# Substitutions at a nanobody interface with a molybdenum-pterin-binding protein

The target was a bacterial molybdenum-pterin-binding protein.

Target sequence: MIEAKISFINSHEGINLIEFTNEIQKFYMLSLELDENIKIHQKVNLSFKSTECLIHKERLNTSFINEFYVKIEAIFQGKIITIVRVKNEFCIFEAQISTKAFNNLNLTTNECIYVYINPSSLFIKEYLC

Starting nanobody, numbered sequentially along the chain: QVQLQESGGGLVQAGGSLRLSCTASGRTSSIYDVGWFRQAPGKDREFVAAIIVSLGLTDNAGSVKGRFTISRDNAKNTVYLQMNSLKPEDTAVYYCAALEDPDGLSLGEYDYWGQGTQVTVSS

A model of the two together, with the target as the first chain:
């Protein structure tokens, strides 16, 4: 999970793009609802599903605008799925990808890579006081 | 919380085998990952192997790949480290460690550690 605070809310006709910051980078969540707790300066824990990760060795200009530069800490390779555990200075999480994709990417432990998360896949796990 | 107990350490000649066990008790349903670490005298603790217990998927350090196998018996809340083709360089205290389910929390640091078991490989 990623601790951050709401820094901007861009709304139009019931569609909301919520911006967060943790003082290192920004994060973006697309929401069709505004909880009454969604306010500028509100602290939150952000999360996403391990199955929603896009992995690439190089930086991409992509619609998945939540970018994480991370180091591969562990690779749990199975026959069909592979779990890649990654870490940087503010988060540690896992990406679950097909083993076919893992083989095509040629990933190795200790390598630094990019992980991208769609704004529609990022969510507020809990509100912090 | 979770308690971990290692067993199976001892003295063995080079080329021999040992099987270490790590048995968990307490709130074991929260365990996501079990890892084995080792520390030789005068050296930093190093990673040996890990298993995601629900999936049975494993990761091994390069120095032990092909010689050590991590496995599980979820019915016994036990993770094993089968150590084959042992070398004097494998002499260390071996620790098991557990990482809790990441539900709502960041992954990363192992939350629970066993007290360790000595493995000594003589030439």
């Amino acid at each position: 999970m990623i601790e951050a605070k709401i820094s901007f809310i861009n709304s139009h006709e019931g569609i909301n793009l919520i911006e967060f910051t943790n003082e290192i980078q920004k994060f973006y969540m697309l929401s069709l609802e505004l909880d009454e707790n969604i306010k500028i300066h509100q602290k939150v824990n952000l999360s996403f599903k391990s199955t929603e990760c896009l992995i690439h060795k190089e930086r991409l200009n992509t619609s998945f605008i939540n970018e994480f530069y991370v180091k591969i800490e562990a690779i749990f390779q199975g026959k069909i799925i592979t779990i890649v555990r990654v870490k940087n200075e503010f988060c540690i999480f896992e990406a679950q990808i097909s083993t076919k994709a893992f083989n095509n990417l040629n990933l190795t432990t200790n390598e630094c890579i990019y992980v991208y998360i769609n704004p529609s896949s990022l969510f507020i796990k809990e509100y912090l006081c | 919380q979770v308690q971990l107990q290692e067993s199976g350490g001892g003295l063995v000649q080079a080329g021999g085998s040992l099987r270490l066990s790590c048995t968990a008790s307490g709130r074991t349903s929260s365990i996501y990952d079990v890892g084995w670490f080792r520390q030789a005298p005068g050296k930093d603790r190093e990673f040996v192997a890990a298993i995601i217990v629900s999936l049975g998927l494993t990761d091994n350090a390069g120095s032990v790949k092909g010689r050590f196998t991590i496995s599980r018996d979820n019915a016994k809340n036990t993770v094993y480290l089968q150590m084959n083709s042992l070398k004097p360089e494998d002499t260390a205290v071996y620790y098991c460690a557990a990482l809790e389910d990441p539900d709502g929390l960041s992954l990363g640091e192992y939350d629970y550690w066993g007290q360790g078991t000595q493995v000594t490989v003589s030439s």

All structures and binding changes here were predicted by computer, not measured in the lab.

## CDR2 and the middle of CDR3

The first round changed I to A at position 52 of the binder, in CDR2, where isoleucine lay against target F76 and I83. With alanine, the binder was predicted to rank far below the parent sequence, the best design so far, which was kept. The variant could not be placed reliably on the target. Shortening the side chain probably removed important hydrophobic packing.

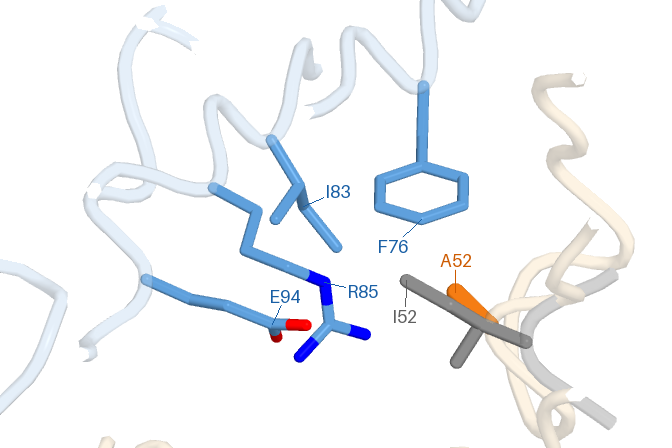
I to A at position 52 with target F76 and I83, showing the old side chain in gray, the new in orange and target residues in blue. Throughout, dashed lines are the polar contacts of just the one model drawn; the description keeps to bonds found in a majority of the models.

Round 2 changed L to T at position 105, in CDR3, where leucine touched target M1. Predicted binding strength was higher, and the variant became the parent sequence. T105 formed a backbone hydrogen bond to target S47 and a hydrogen bond to target K125, while binder S106 reached target M1. The new polar contacts may explain the gain.

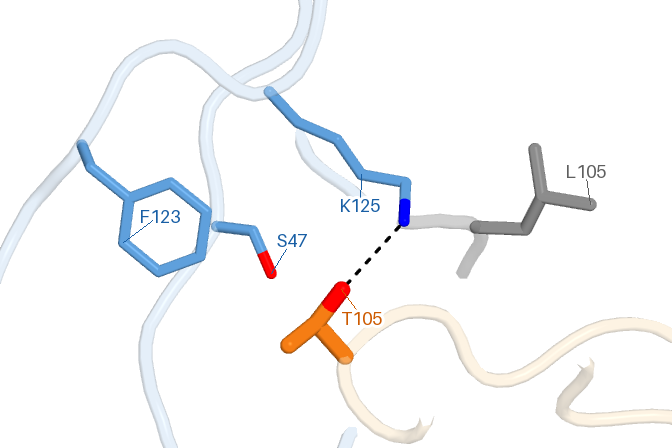
L to T at position 105 near target S47 and K125, with the old binder overlaid on the new pose.

Round 3 changed S to M at position 106, where serine touched target M1 and hydrogen-bonded to target K125. The substitution was predicted to enhance affinity and was carried forward. M106 contacted target M1, I2, S47, F48 and F93, although binder T105 lost its bond to target S47. Long, flexible methionine probably filled this largely hydrophobic patch better than serine could.

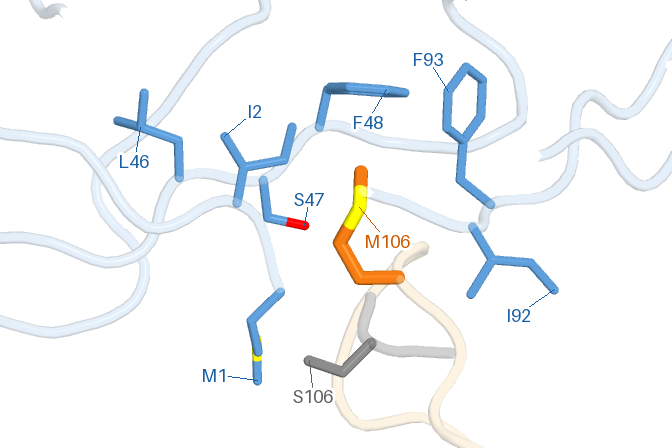
S to M at position 106 with target M1, I2, S47, F48 and F93.

## Around the strand carrying target I92

Round 4 combined L to I at position 57 with L to V at position 107. Binder L57 touched target F76 and G78, while binder L107 lay against target R85, I92 and E94 and shared a backbone hydrogen bond with that isoleucine. With both substitutions, the predicted ranking fell far below the parent sequence, and neither was kept. Both positions retained their contacts and added others, though binder D59 lost target A74. The contacts did not readily explain so large a drop.

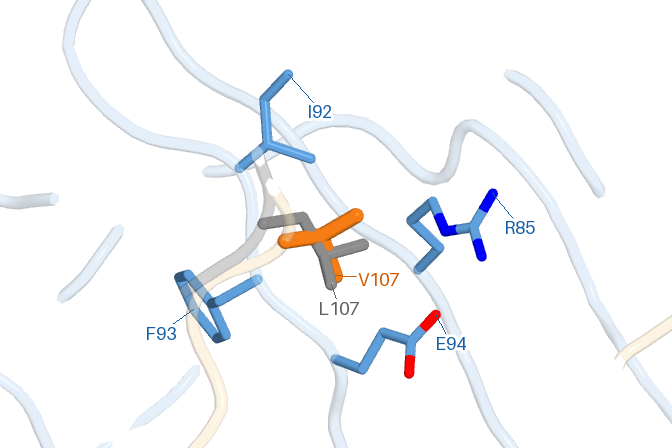
L to V at position 107 with target R85, I92, F93 and E94.

Round 5 changed G to L at position 108, where glycine only grazed target I92. Modelled binding seemed weaker than for the parent sequence, so glycine stayed. Leucine reached target C91 and I92, but binder T105 lost contact with target S50. The added bulk, or the loss of glycine's backbone freedom, may have disturbed the loop.

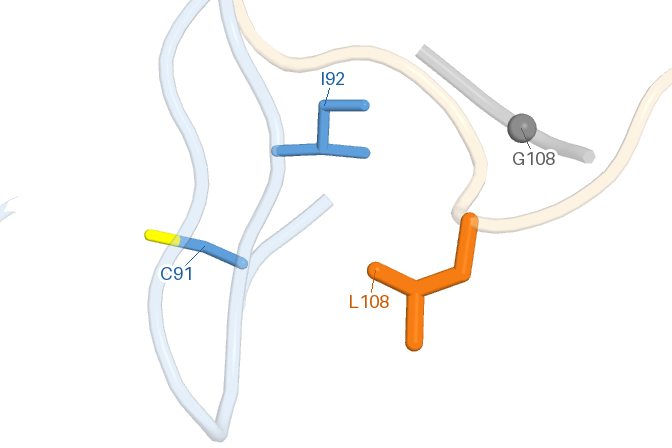
G to L at position 108 beside target C91 and I92.

Round 6 paired Y to V at position 32, in CDR1, with L to V at position 107. The tyrosine touched and hydrogen-bonded to target E94, which the leucine also contacted. The pair was predicted to lower affinity sharply and was dropped. V32 had no lasting contact, V107 merely brushed target I92 and F93, and binder D33 came close to the similarly charged target E94. Lost packing and repulsion may both have contributed, but neither substitution was tested alone.

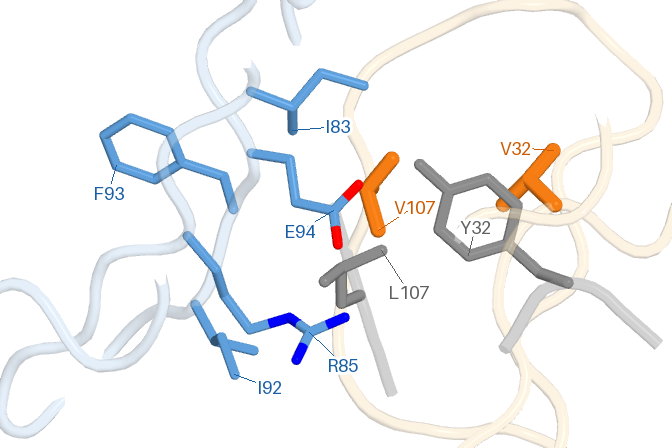
Y to V at position 32 and L to V at position 107, with target R85, I92, F93 and E94.

Round 7 combined L to T at position 99 with M to R at position 106. The leucine skimmed target R85, and the methionine occupied the patch around target F48 and F93. With these changes, the binder was expected to rank far below the parent sequence, which stood. T99 made no steady contact, R106 touched only target I92, and binder L107 lost target R85. A charged arginine probably suited the hydrophobic patch poorly, though threonine may have shared the cost.

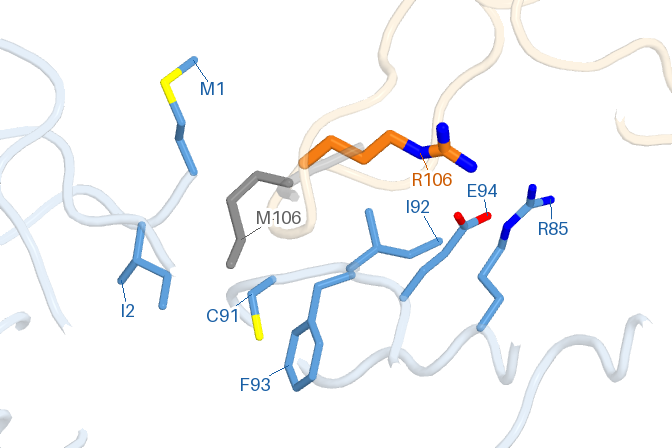
M to R at position 106 with target M1, I2, I92 and F93.

## The target loop from F48 to S50

Round 8 changed T to I at position 105 and Y to W at position 110. By then, the threonine rested along target F48, K49 and S50, hydrogen-bonding to that loop's backbone, while the tyrosine lightly touched target R85. Computed binding strength was much lower than for the parent sequence, and the pair was discarded. I105 contacted target S47 and F48 without those bonds, W110 remained peripheral, and binder M106 lost target S47. Isoleucine may have fitted the loop poorly, but its effect could not be separated from tryptophan's.

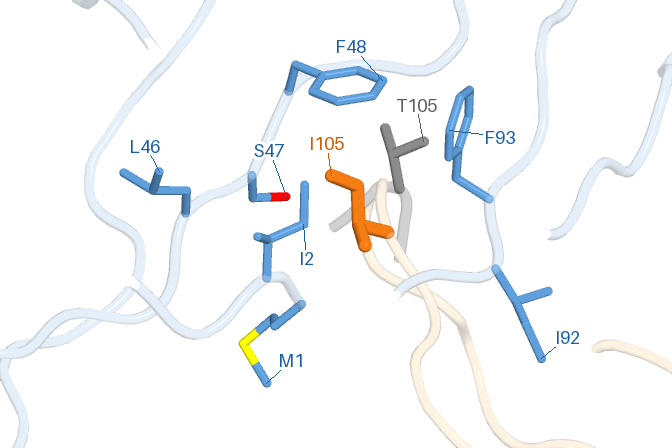
T to I at position 105 with target S47 and F48.

Round 9 changed D to K at position 33 and T to M at position 105. The aspartate formed a salt bridge with target R85, and the threonine held the target loop. The variant was predicted to lose much affinity and was not kept. No dependable pose emerged, so its contacts were unknown. Repulsion between lysine and target R85 was a plausible contributor.

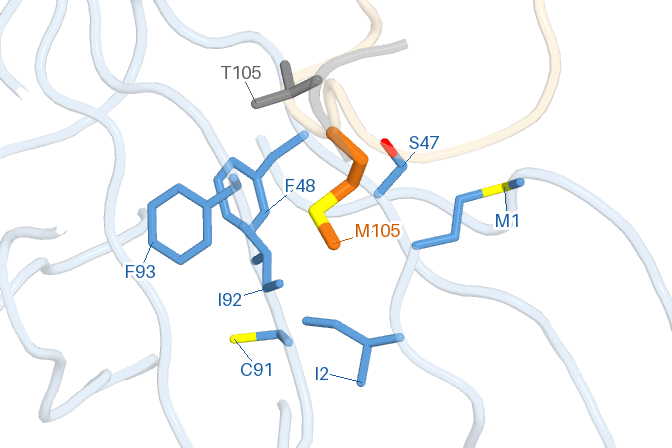
T to M at position 105 with target M1, S47, F48 and F93.

Round 10 changed T to S at position 58 and T to Y at position 105. The former threonine brushed target I75, F76 and Q77, and the latter bonded to the backbone of target F48 and S50. With this pair, the binder was predicted to rank above the parent sequence and replaced it. S58 stayed marginal, while Y105 lay against target K49 and F123. Binder D59 and G104 gained hydrogen bonds to the backbone of target I75 and S50, respectively, and binder M106 reached target C91. Both binder loops seemed better seated, though neither substitution could take sole credit.

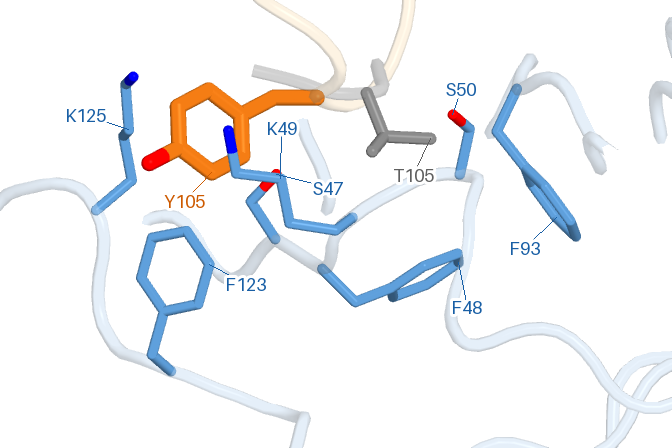
T to Y at position 105 with target K49, S50 and F123.

Round 11 combined L to E at position 99, at the fringe of target R85, with Y to F at position 105, against target K49 and F123. Predicted binding was far weaker than for the parent sequence, so both were dropped. E99 found no stable partner, F105 touched target F48 and K49, and the bonds to target I75 and S50 disappeared. Their loss may have contributed to the decline.

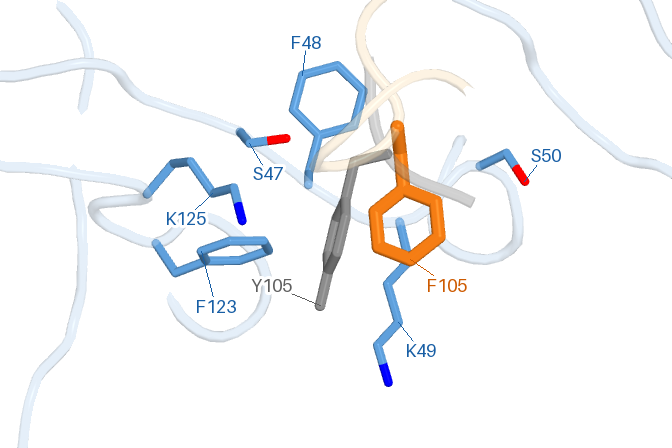
Y to F at position 105 with target F48, K49 and F123.

Round 12 changed Y to L at position 105, where tyrosine contacted target K49 and F123. This return to the starting residue was predicted to roughly preserve affinity, and the parent sequence kept tyrosine. Leucine touched both residues and target K125, suggesting that neither a ring nor a hydroxyl was essential. Since threonine had earlier outranked leucine, the preference here may have depended on the other substitutions.

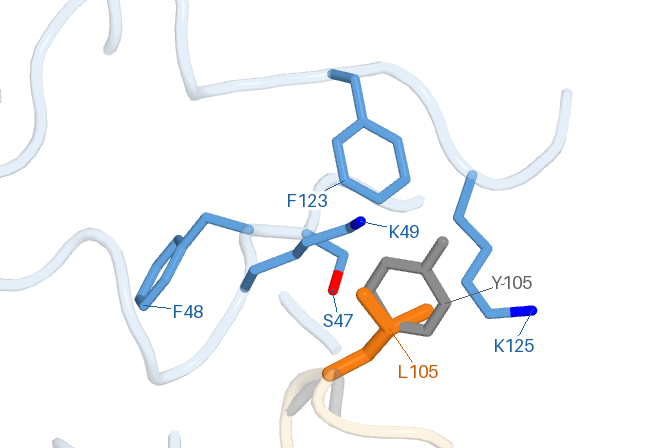
Y to L at position 105 with target K49, F123 and K125.

## Charges in CDR1 and CDR3

Round 13 changed D to E at position 33, the salt-bridge partner of target R85. With glutamate, the binder was predicted to rank far below the parent sequence, so aspartate stayed. The bridge survived, but E33 lay close to target E94, and hydrogen bonds to the backbone of target I75 and I92 were lost. The longer side chain probably brought repulsion and unsettled the fit.

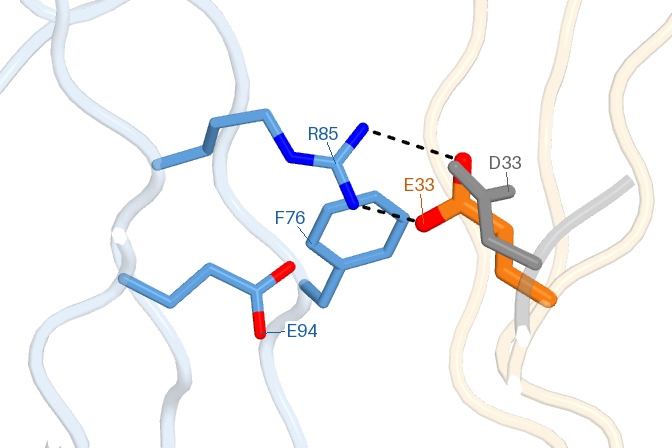
D to E at position 33 with target R85 and E94.

Round 14 changed D to N at position 101, which had no persistent target contact. Modelled binding strength was lower than for the parent sequence, and the substitution was dropped. Asparagine found no partner either. Binder D103 gained a salt bridge with target K125, but binder G104 lost its bond to target S50 and binder M106 lost target C91, suggesting an indirect effect on CDR3 shape.

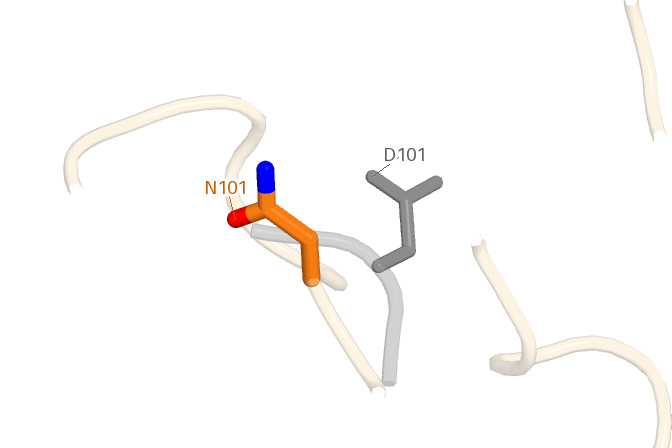
D to N at position 101, with no target residue near enough to draw.

Round 15 tested L to E at position 99 alone, where leucine grazed target R85. The substitution was predicted to lower affinity and was not retained. Glutamate formed no salt bridge with that arginine, and the contacts gave little explanation. The drop was smaller than in round 11, suggesting that phenylalanine had added to the loss there.

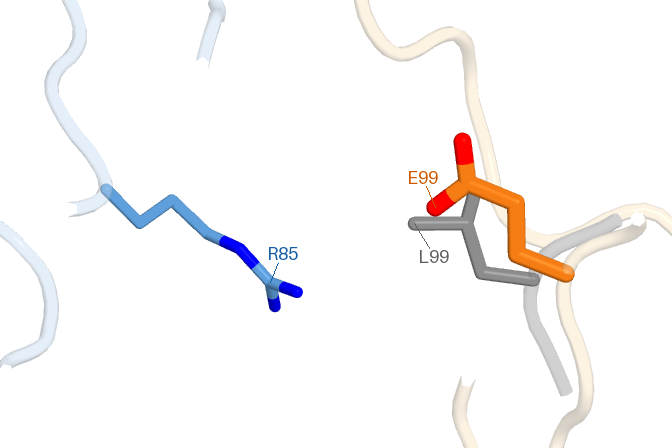
L to E at position 99 with target R85.

## CDR2 beside target F76

Round 16 changed D to Y at position 59 and L to G at position 107. The aspartate lay along target A74, I75 and F76, and the leucine along target R85, I92 and E94, each bonding to target backbone. With both changes, the expected ranking was far below the parent sequence, which remained. Y59 added target T109 but lost the hydrogen bond, G107 lost steady contact, and the binder shifted, with its Y105 leaving target K49 and F123. Removing leucine may have released an anchor, although the two effects were not separated.

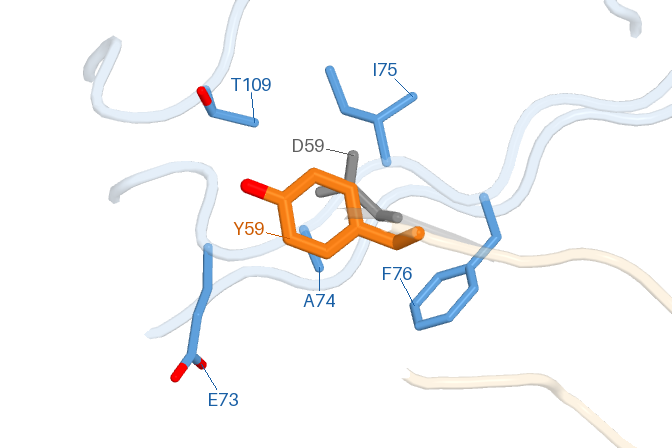
D to Y at position 59 with target A74, I75, F76 and T109.

Round 17 changed L to R at position 57, where leucine rested against target F76, Q77 and G78. Predicted binding was weaker than for the parent sequence, so leucine stayed. Arginine kept those contacts and bonded to the backbone of target I81, but binder D59 lost target F76. The new bond, along with gains elsewhere, perhaps failed to repay the cost of placing a charge against a nonpolar surface.

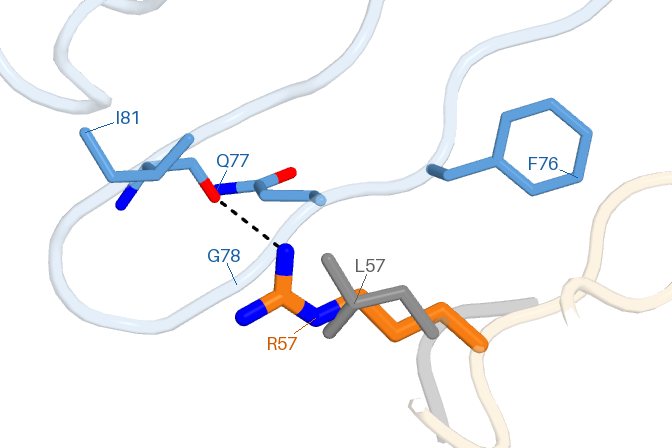
L to R at position 57 with target F76, Q77, G78 and I81.

## The whole interface

The best design carried T to S at position 58, L to Y at position 105 and S to M at position 106. It was predicted to bind far better than the starting nanobody, with a confidently modelled interface.

Final sequence: QVQLQESGGGLVQAGGSLRLSCTASGRTSSIYDVGWFRQAPGKDREFVAAIIVSLGLSDNAGSVKGRFTISRDNAKNTVYLQMNSLKPEDTAVYYCAALEDPDGYMLGEYDYWGQGTQVTVSS

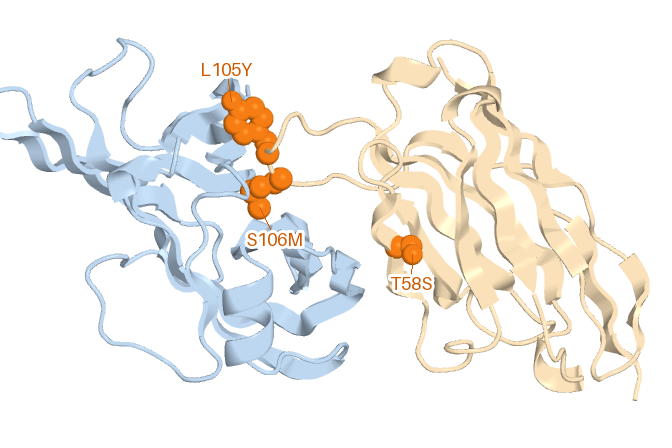
The final complex, with the target pale blue, the binder pale orange and side chains that differ from the start as orange spheres.

In the binder's CDR3, the predictions favored a flexible hydrophobic methionine at 106 against target F48 and F93, and leucine at 107 along target I92, though that leucine was only ever replaced in paired substitutions. Tyrosine or leucine at 105 suited target K49 and F123 in the final background. In CDR2, they favored hydrophobic I52 and L57 around target F76, with binder D59 bonding to the backbone of target I75. In CDR1, they favored a short acid at 33 facing target R85, while binder Y32 bonded to target E94.

The predictions argued against trimming binder position 52, lengthening the acid at 33, adding charge at 57 or 99, neutralizing 101 or enlarging 108. Extra local contacts were often accompanied by weaker predicted binding when contacts elsewhere in the interface were lost.